Student: How does a nanobody grip a surface where exposed aromatic rings lie among lysines, glutamates and histidines? It has to cover greasy patches without stranding polar groups. The target is a DUF1436 family protein from an unclassified Paenibacillus.

Target sequence: MNFDFKDVTVYVDKSNDLFFVPHGIWTVHKVTAEVNNIVELRHPYNTEELQSVIEESFKRCYSQEVDNDFPKVTAIEKHLKIKGYKKAIKNKKVVNLHWDEEGYQVTPTTYSDKKGYVHQEGNTFFLGKELNESSLAEALLKAIRLSEN

Starting nanobody: QVQLQESGGGLVAAGGSLRLSCAASGNTDNLFFMGWYRQAPGKERELVASILFNGFPIYADSVKGRFTISRDNAKNTVYLAMASLKPEDTAVYYCAAGDLDGDYSSIVYPEDVDYWGQGTQVTVSS

Predicted starting complex, target first:
Amino acid sequence: MNFDFKDVTVYVDKSNDLFFVPHGIWTVHKVTAEVNNIVELRHPYNTEELQSVIEESFKRCYSQEVDNDFPKVTAIEKHLKIKGYKKAIKNKKVVNLHWDEEGYQVTPTTYSDKKGYVHQEGNTFFLGKELNESSLAEALLKAIRLSEN
Amino acid sequence: QVQLQESGGGLVAAGGSLRLSCAASGNTDNLFFMGWYRQAPGKERELVASILFNGFPIYADSVKGRFTISRDNAKNTVYLAMASLKPEDTAVYYCAAGDLDGDYSSIVYPEDVDYWGQGTQVTVSS
């Protein structure tokens, strides 16, 4: 199976702690979805630490094939040990990190109770393939400021 | 309770396109996903596409690149744009939805889905 793209969902809590949820494949179902292989980074952090964690989270995408039954709870619920997705995401922002053949993208979101997290497609940061050592970290920080919970 | 109403099915030649719609009504404020399953005669109902509360779309491998799911949150409506249709896409297409406090597995397992529409037939002729 060829994986021409990678996605990471970043949850940001009110303390600016970060939870990077890589996407993987559930091979029996042939579905790409969030997997419980979260990288956590607690505030405070510098751009070097943030860049390193972002890179680790992309490395975790498709790092394990999962052929077990699809889970009944989301990765963020399991990681936080909170029953109920709405409770687990309370007061959290989401930013989407994406990679494909055209390079890296960072997309902020807007949350509402009726709509969930809506991607702000017009505010996507397109970073291309040529990155300096802090490009992803800087884009993520900007996207967090643009995101609404 | 949530009610789902599909529209847009029909007969189309291979290589053609169709657009399915699913309008949700009732207590729609806490849906975790809306999406589409399909069932061909003699086969089990299978996921086609879903759009999740976190905004991320999910596609079955067999339709990726050909089908696009989208959502109009103002109307509580999801759409399935189907292109490059093949005879094997012939099926009854069911709108599906799951509650936020239901099982996450409902995006994959039809037995875990909380709400179903009545279905709309899509027939792709050779």

Tutor: All structures and binding changes here are computational predictions, not observations. Numbering is sequential along each chain, with no antibody scheme. At the start, the binder's CDR2 loop lies against the target's strands and Tyr85, while CDR3 follows the target loop from Phe70 to Thr74. Each round's swaps are made on the working design, the best nanobody so far.

Student: How does Phe56Ser affect the favourability of binding?

Tutor: It goes up sharply in the prediction, so this becomes the working design. In CDR2, the phenylalanine rested against the target's Asp7 and His23. Serine hydrogen-bonds to target His23 and Glu34, which suggests that this polar spot suits a small hydroxyl better than a greasy ring.

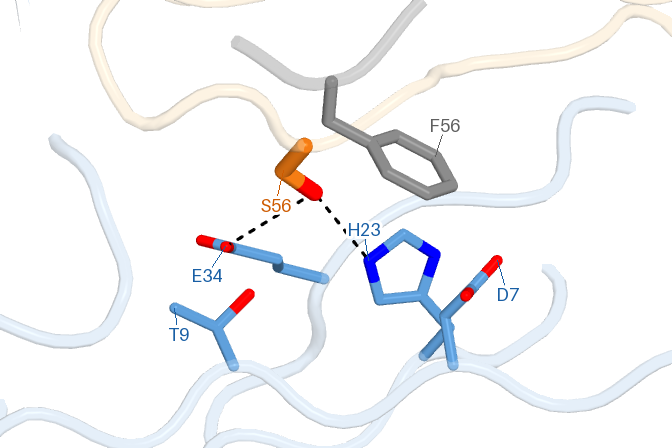
Phe56Ser near target Asp7, His23 and Glu34, with the old side chain gray, the new one orange and target residues blue. In every panel, a dashed line is a polar contact in that particular model; the text follows the consensus of the predictions, so the two can differ.

Student: Does Asn54Gly improve on the working design?

Tutor: No, predicted binding declines steeply. This CDR2 asparagine hydrogen-bonded to target Tyr11 and Glu34 and touched Tyr117. Glycine offers only a backbone hydrogen bond to target Tyr85. The lost contacts may matter in this version of the loop, though they need not be the whole explanation.

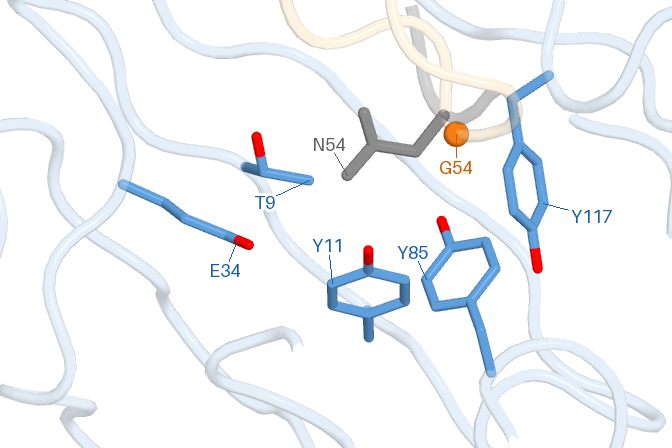
Asn54Gly with target Tyr11, Glu34, Tyr85 and Tyr117.

Student: Would ordering Pro57Arg give me a better binder?

Tutor: No, a roughly equivalent one is expected, so the proline stays. It sits in CDR2 against target His23, whereas arginine reaches target Glu121 for a salt bridge. The binder's Asn54 meanwhile loses its bond to target Glu34, so gains and losses may cancel.

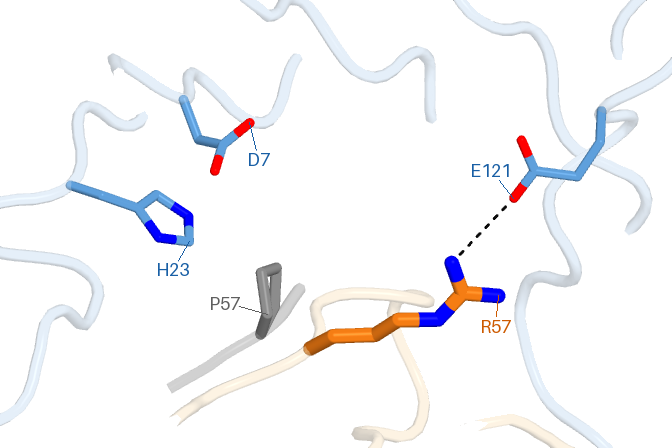
Pro57Arg with target Asp7, His23 and Glu121.

Student: How does Phe53Met + Ile58Met + Asp103Tyr compare in affinity?

Tutor: It is predicted to fall far short, and no reliable binding arrangement emerges. In CDR2, Phe53 nestled among target Tyr85, Lys86, Ile89, Tyr111 and Gly116, and Ile58 touched Ala33. In CDR3, Asp103 lay against target Lys72. Flexible methionine may replace that ring poorly, but the three swaps cannot be separated.

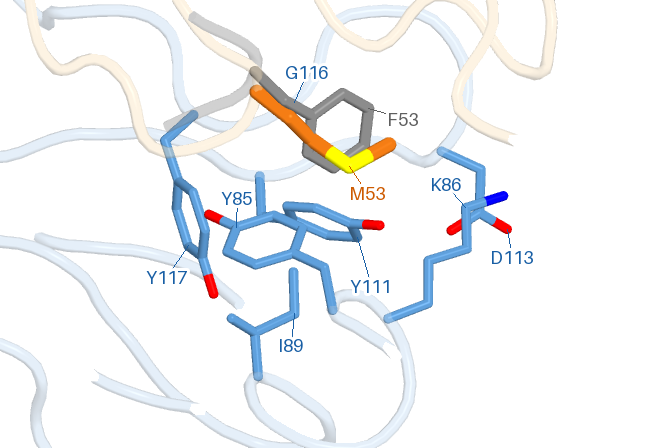
Phe53Met with target Tyr85, Lys86, Ile89 and Tyr111.

Student: What does Leu100Ala + Tyr104Leu + Ser105Thr do to the favourability of binding?

Tutor: It goes down in the model. All three lie in CDR3. Alanine gives up Leu100's contact with target Lys86. Leu104 still touches the target's Phe70 to Thr74 stretch, and positions 104 and 105 keep their backbone bonds to it. Leucine might cover that loop less fully than a flat ring, but the contacts do not clearly explain the drop.

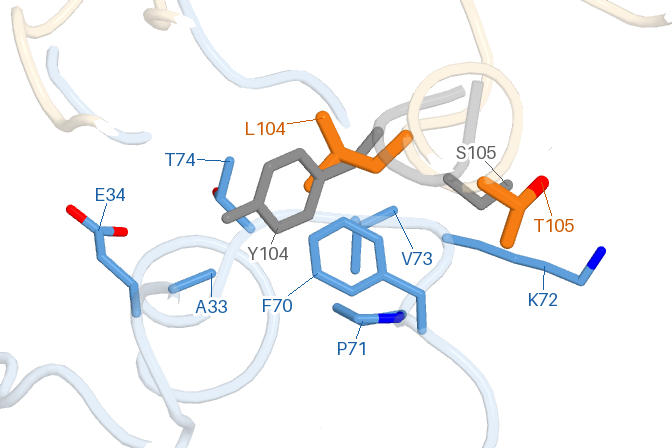
Tyr104Leu + Ser105Thr beside the target loop from Phe70 to Thr74.

Student: Is binding improved with Asn54Thr + Pro57Arg + Val113Ile?

Tutor: Yes, predicted binding improves, and all three swaps enter the working design. Thr54 trades asparagine's hydrogen bonds for packing against target Tyr85. Arg57 pairs with target Glu121 and also hydrogen-bonds to His119. Position 113, in CDR3, has no lasting target contact before or after. Arginine alone made no clear difference, so the gain presumably involves the other swaps or the combination.

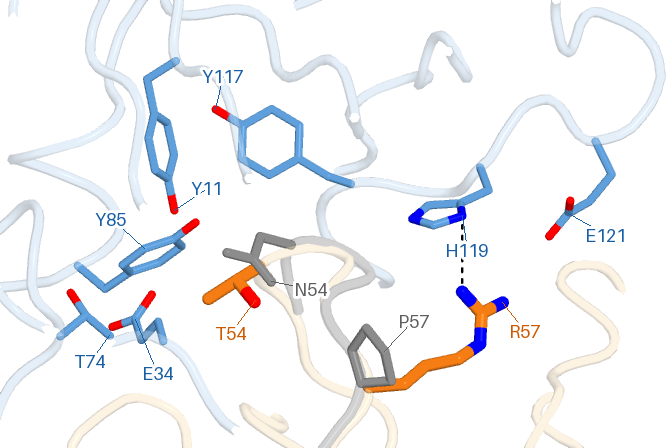
Asn54Thr + Pro57Arg with target Glu34, Tyr85, His119 and Glu121.

Student: Would Ser56His + Arg57Leu + Tyr104Gly be a better binder to order?

Tutor: No, a much worse one is expected, with no dependable placement on the target. The swaps remove Ser56's hydrogen bond, now to target Thr9, along with Arg57's salt bridge and Tyr104's broad cover of the target loop. Weakening both CDR2 and CDR3 at once is a plausible cause.

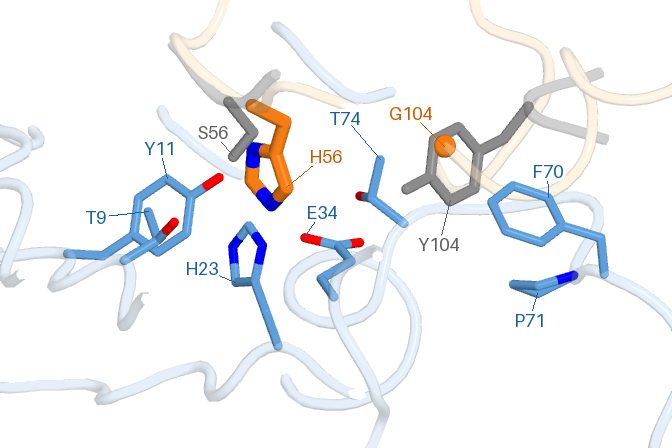
Ser56His + Tyr104Gly laid onto the earlier design's pose, with target Thr9, His23, Phe70 and Pro71.

Student: Where does Asp29Gly + Phe32Val + Ser105Phe stand in affinity?

Tutor: Far below the working design, by prediction, and its bound position is uncertain. In CDR1, Asp29 touched target Lys114, and Phe32 lay against Thr74 and Tyr85. Ser105 sat close to target Phe70, Pro71 and Lys72. Valine may leave a gap, or the new ring may crowd the target loop.

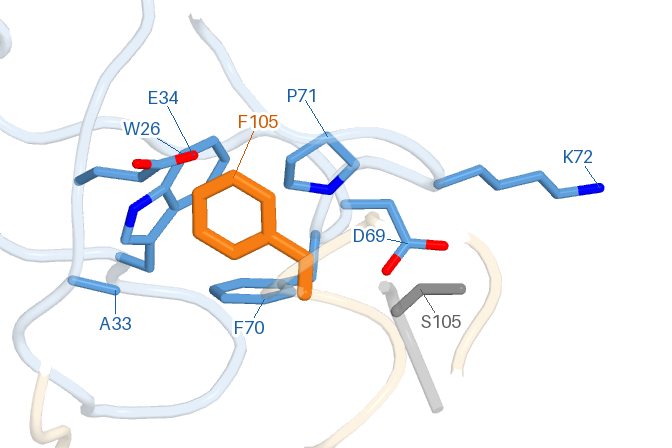
Ser105Phe laid onto the earlier design's pose, with target Phe70, Pro71 and Lys72.

Student: How does the favourability of binding respond to Phe53Met + Thr54Asp + Leu100Ala?

Tutor: The model has it going down a long way. Met53 keeps target Tyr85, Lys86 and the backbone bond to Tyr117, but loses Tyr111 and its neighbours. Ala100 lets go of target Lys86. Asp54 leaves target Tyr85 for Thr9 and brings a negative charge close to Glu34, so repulsion probably contributes.

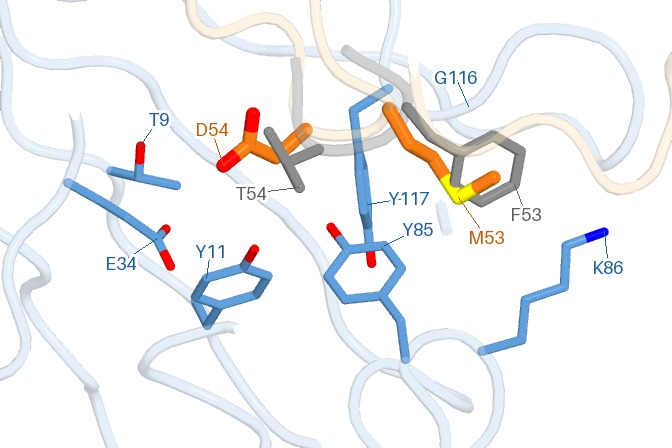
Phe53Met + Thr54Asp with target Thr9, Glu34, Tyr85 and Lys86.

Student: Does Phe53Leu + Thr54Gly + Arg57Thr bind better?

Tutor: No, predicted binding is on a par, and the working design stands. Leu53 loses target Tyr111 but holds Tyr85 and Lys86 and adds Ile89. Gly54 bonds to target Tyr85 through its backbone, while Thr57 gives up the salt bridge and only grazes the surface. The binder's Leu52 now meets target Tyr85, and Ser56 bonds to Glu34, which may compensate.

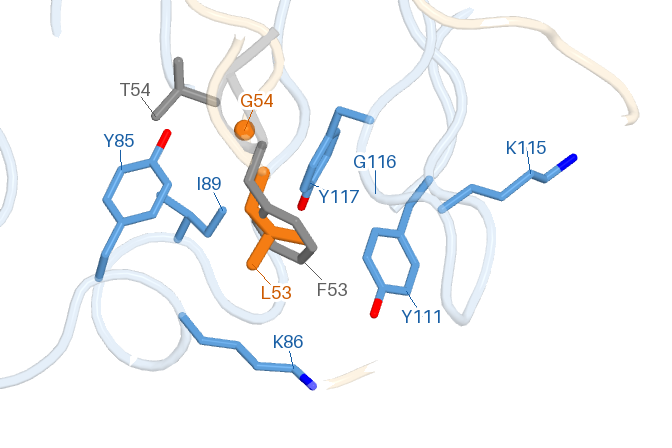
Phe53Leu + Thr54Gly with target Tyr85, Lys86, Ile89 and Tyr111.

Student: Would I get a better binder by ordering Tyr59Arg + Ser105Tyr + Tyr109Ser?

Tutor: No, the prediction is a far worse one. Arg59, in CDR2, keeps the backbone pairing with target Thr32. In CDR3, Tyr105 leaves target Pro71 for Trp26, and Ser109 loses tyrosine's hydrogen bonds to His29 and Asp69. The binder's unchanged Tyr104 also loses its backbone bond to target Lys72, suggesting that CDR3 has been pulled out of place.

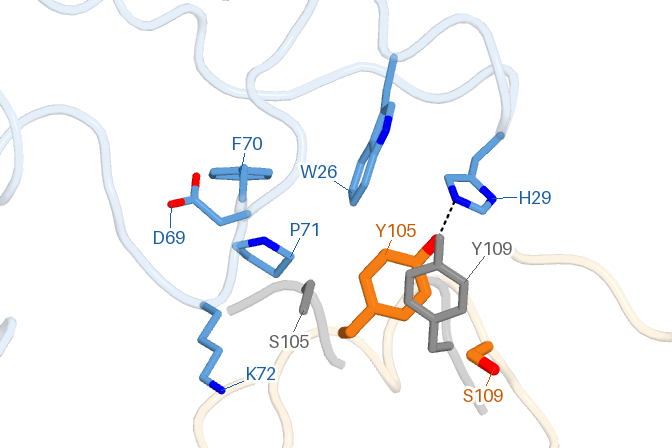
Ser105Tyr + Tyr109Ser with target Trp26, His29, Asp69 and Pro71.

Student: How does the affinity of Phe53Ile + Thr54Gly + Arg57Thr compare?

Tutor: It matches the working design closely in the model and is not adopted. Ile53 retains target Tyr85, Lys86 and the backbone bond to Tyr117, while Gly54 and Thr57 only skim the target. In this company, a branched hydrophobic residue seems able to replace the ring. Met53 kept those same partners, so they alone cannot explain the difference.

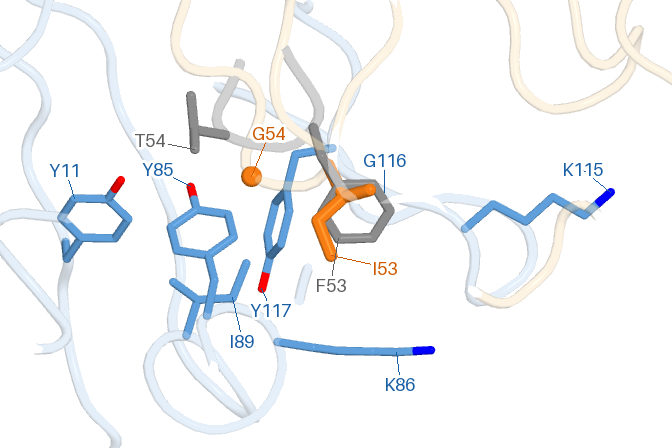
Phe53Ile + Thr54Gly with target Tyr85, Lys86 and Tyr117.

Student: Which way does Phe53Ser + Arg57His + Tyr109Thr move the favourability of binding?

Tutor: Steeply down, as computed. Ser53 keeps only the backbone bond to target Tyr117, His57 lacks arginine's bonds, and Thr109 loses hold of target His29 and Asp69. Since variants without Arg57 have held level, the lost packing at 53 and 109 is the likelier cause.

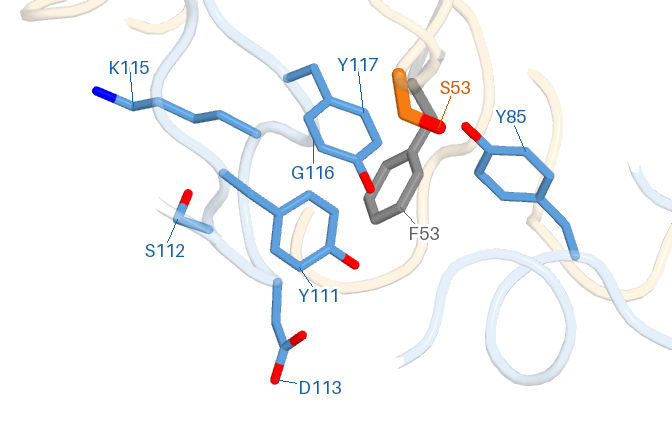
Phe53Ser with target Tyr85, Tyr111 and Tyr117.

Student: Does Gly55Leu + Ser56Phe + Tyr59Phe improve binding?

Tutor: No, it is predicted to decline greatly, leaving no trustworthy bound structure. In CDR2, Gly55 bonded through its backbone to target His119, as Tyr59 did to Thr32, and Ser56 bonded to Thr9. Restoring Phe56 reverses the first round's gain, and leucine may add crowding next door.

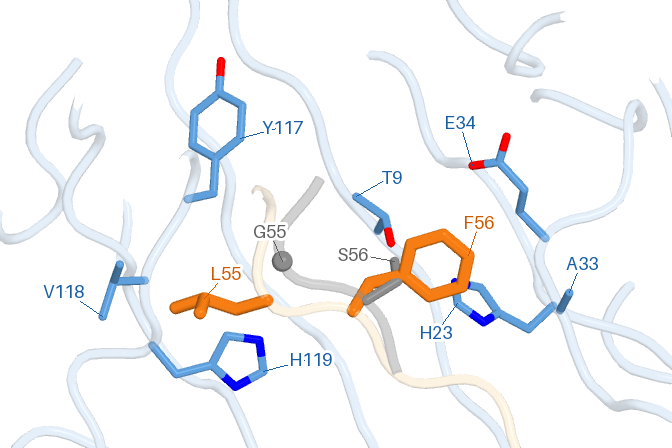
Gly55Leu + Ser56Phe laid onto the earlier design's pose, with target Thr9, His23, Glu34 and His119.

Student: Would ordering Leu31Phe + Thr54Gly + Leu100Ala get me a better binder?

Tutor: Yes, a better one is expected, and it becomes the working design. In CDR1, Leu31 had no stable target contact, and Phe31 merely brushes target Lys86, as does the shortened Ala100. Gly54 replaces packing on target Tyr85 with a backbone hydrogen bond, while the binder's Leu52 settles against that ring. The loops may fit better together, but no single swap can take the credit. Glycine at 54 fared badly in round two, so its effect appears to depend on its surroundings.

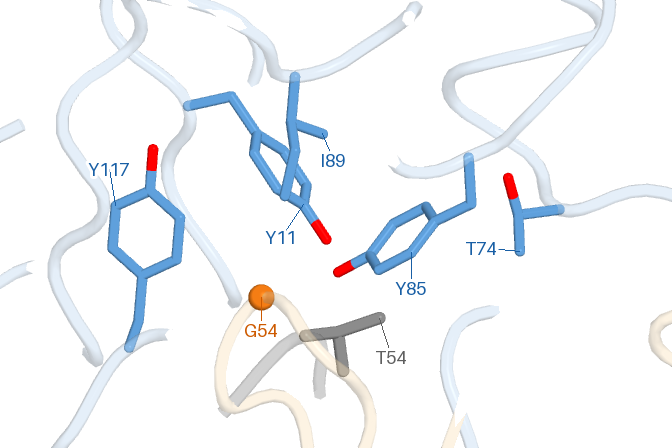
Thr54Gly with target Tyr11, Tyr85, Ile89 and Tyr117.

Student: Which design is best overall?

Tutor: That one, which carries Leu31Phe + Asn54Gly + Phe56Ser + Pro57Arg + Leu100Ala + Val113Ile relative to the start. It is predicted to bind far better than the starting nanobody, with a confidently modelled interface.

Final nanobody: QVQLQESGGGLVAAGGSLRLSCAASGNTDNFFFMGWYRQAPGKERELVASILFGGSRIYADSVKGRFTISRDNAKNTVYLAMASLKPEDTAVYYCAAGDADGDYSSIVYPEDIDYWGQGTQVTVSS

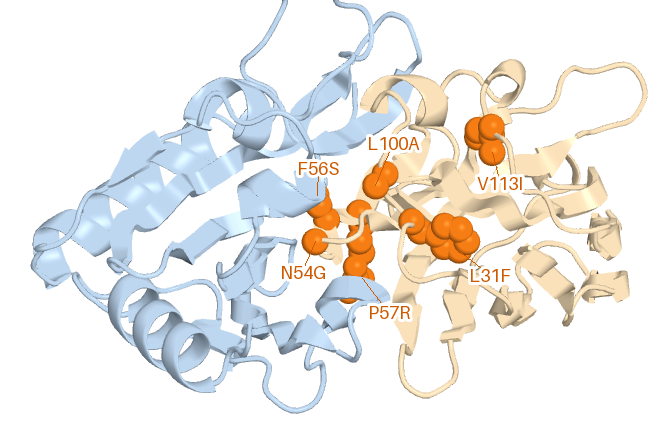
The final complex, with the target pale blue, the binder pale orange and side chains that differ from the start as orange spheres.

Student: So what does this target want from a binder?

Tutor: The predictions favor hydrophobic cover around the target's Tyr85, supplied by the binder's Phe32, Leu52 and Phe53. Leucine or isoleucine can serve at 53, at least alongside Gly54 and Thr57. Near target Glu34, they favor a small polar side chain at 56, the clearest single lesson. Glycine or threonine can suit 54, depending on context, and Arg57's salt bridge looks optional.

In CDR3, they favor keeping Tyr104 across the target's Phe70 to Thr74 loop, a small Ser105 beside it, and Tyr109 against target His29. Backbone bonds from binder positions 53, 59, 104 and 105 tie these patches down.

They argue against a bulky ring at 56. More tentatively, since the swaps came in groups, they discourage methionine or serine at 53, negative charge at 54, a ring at 105, and stripping the side chains at 104 or 109.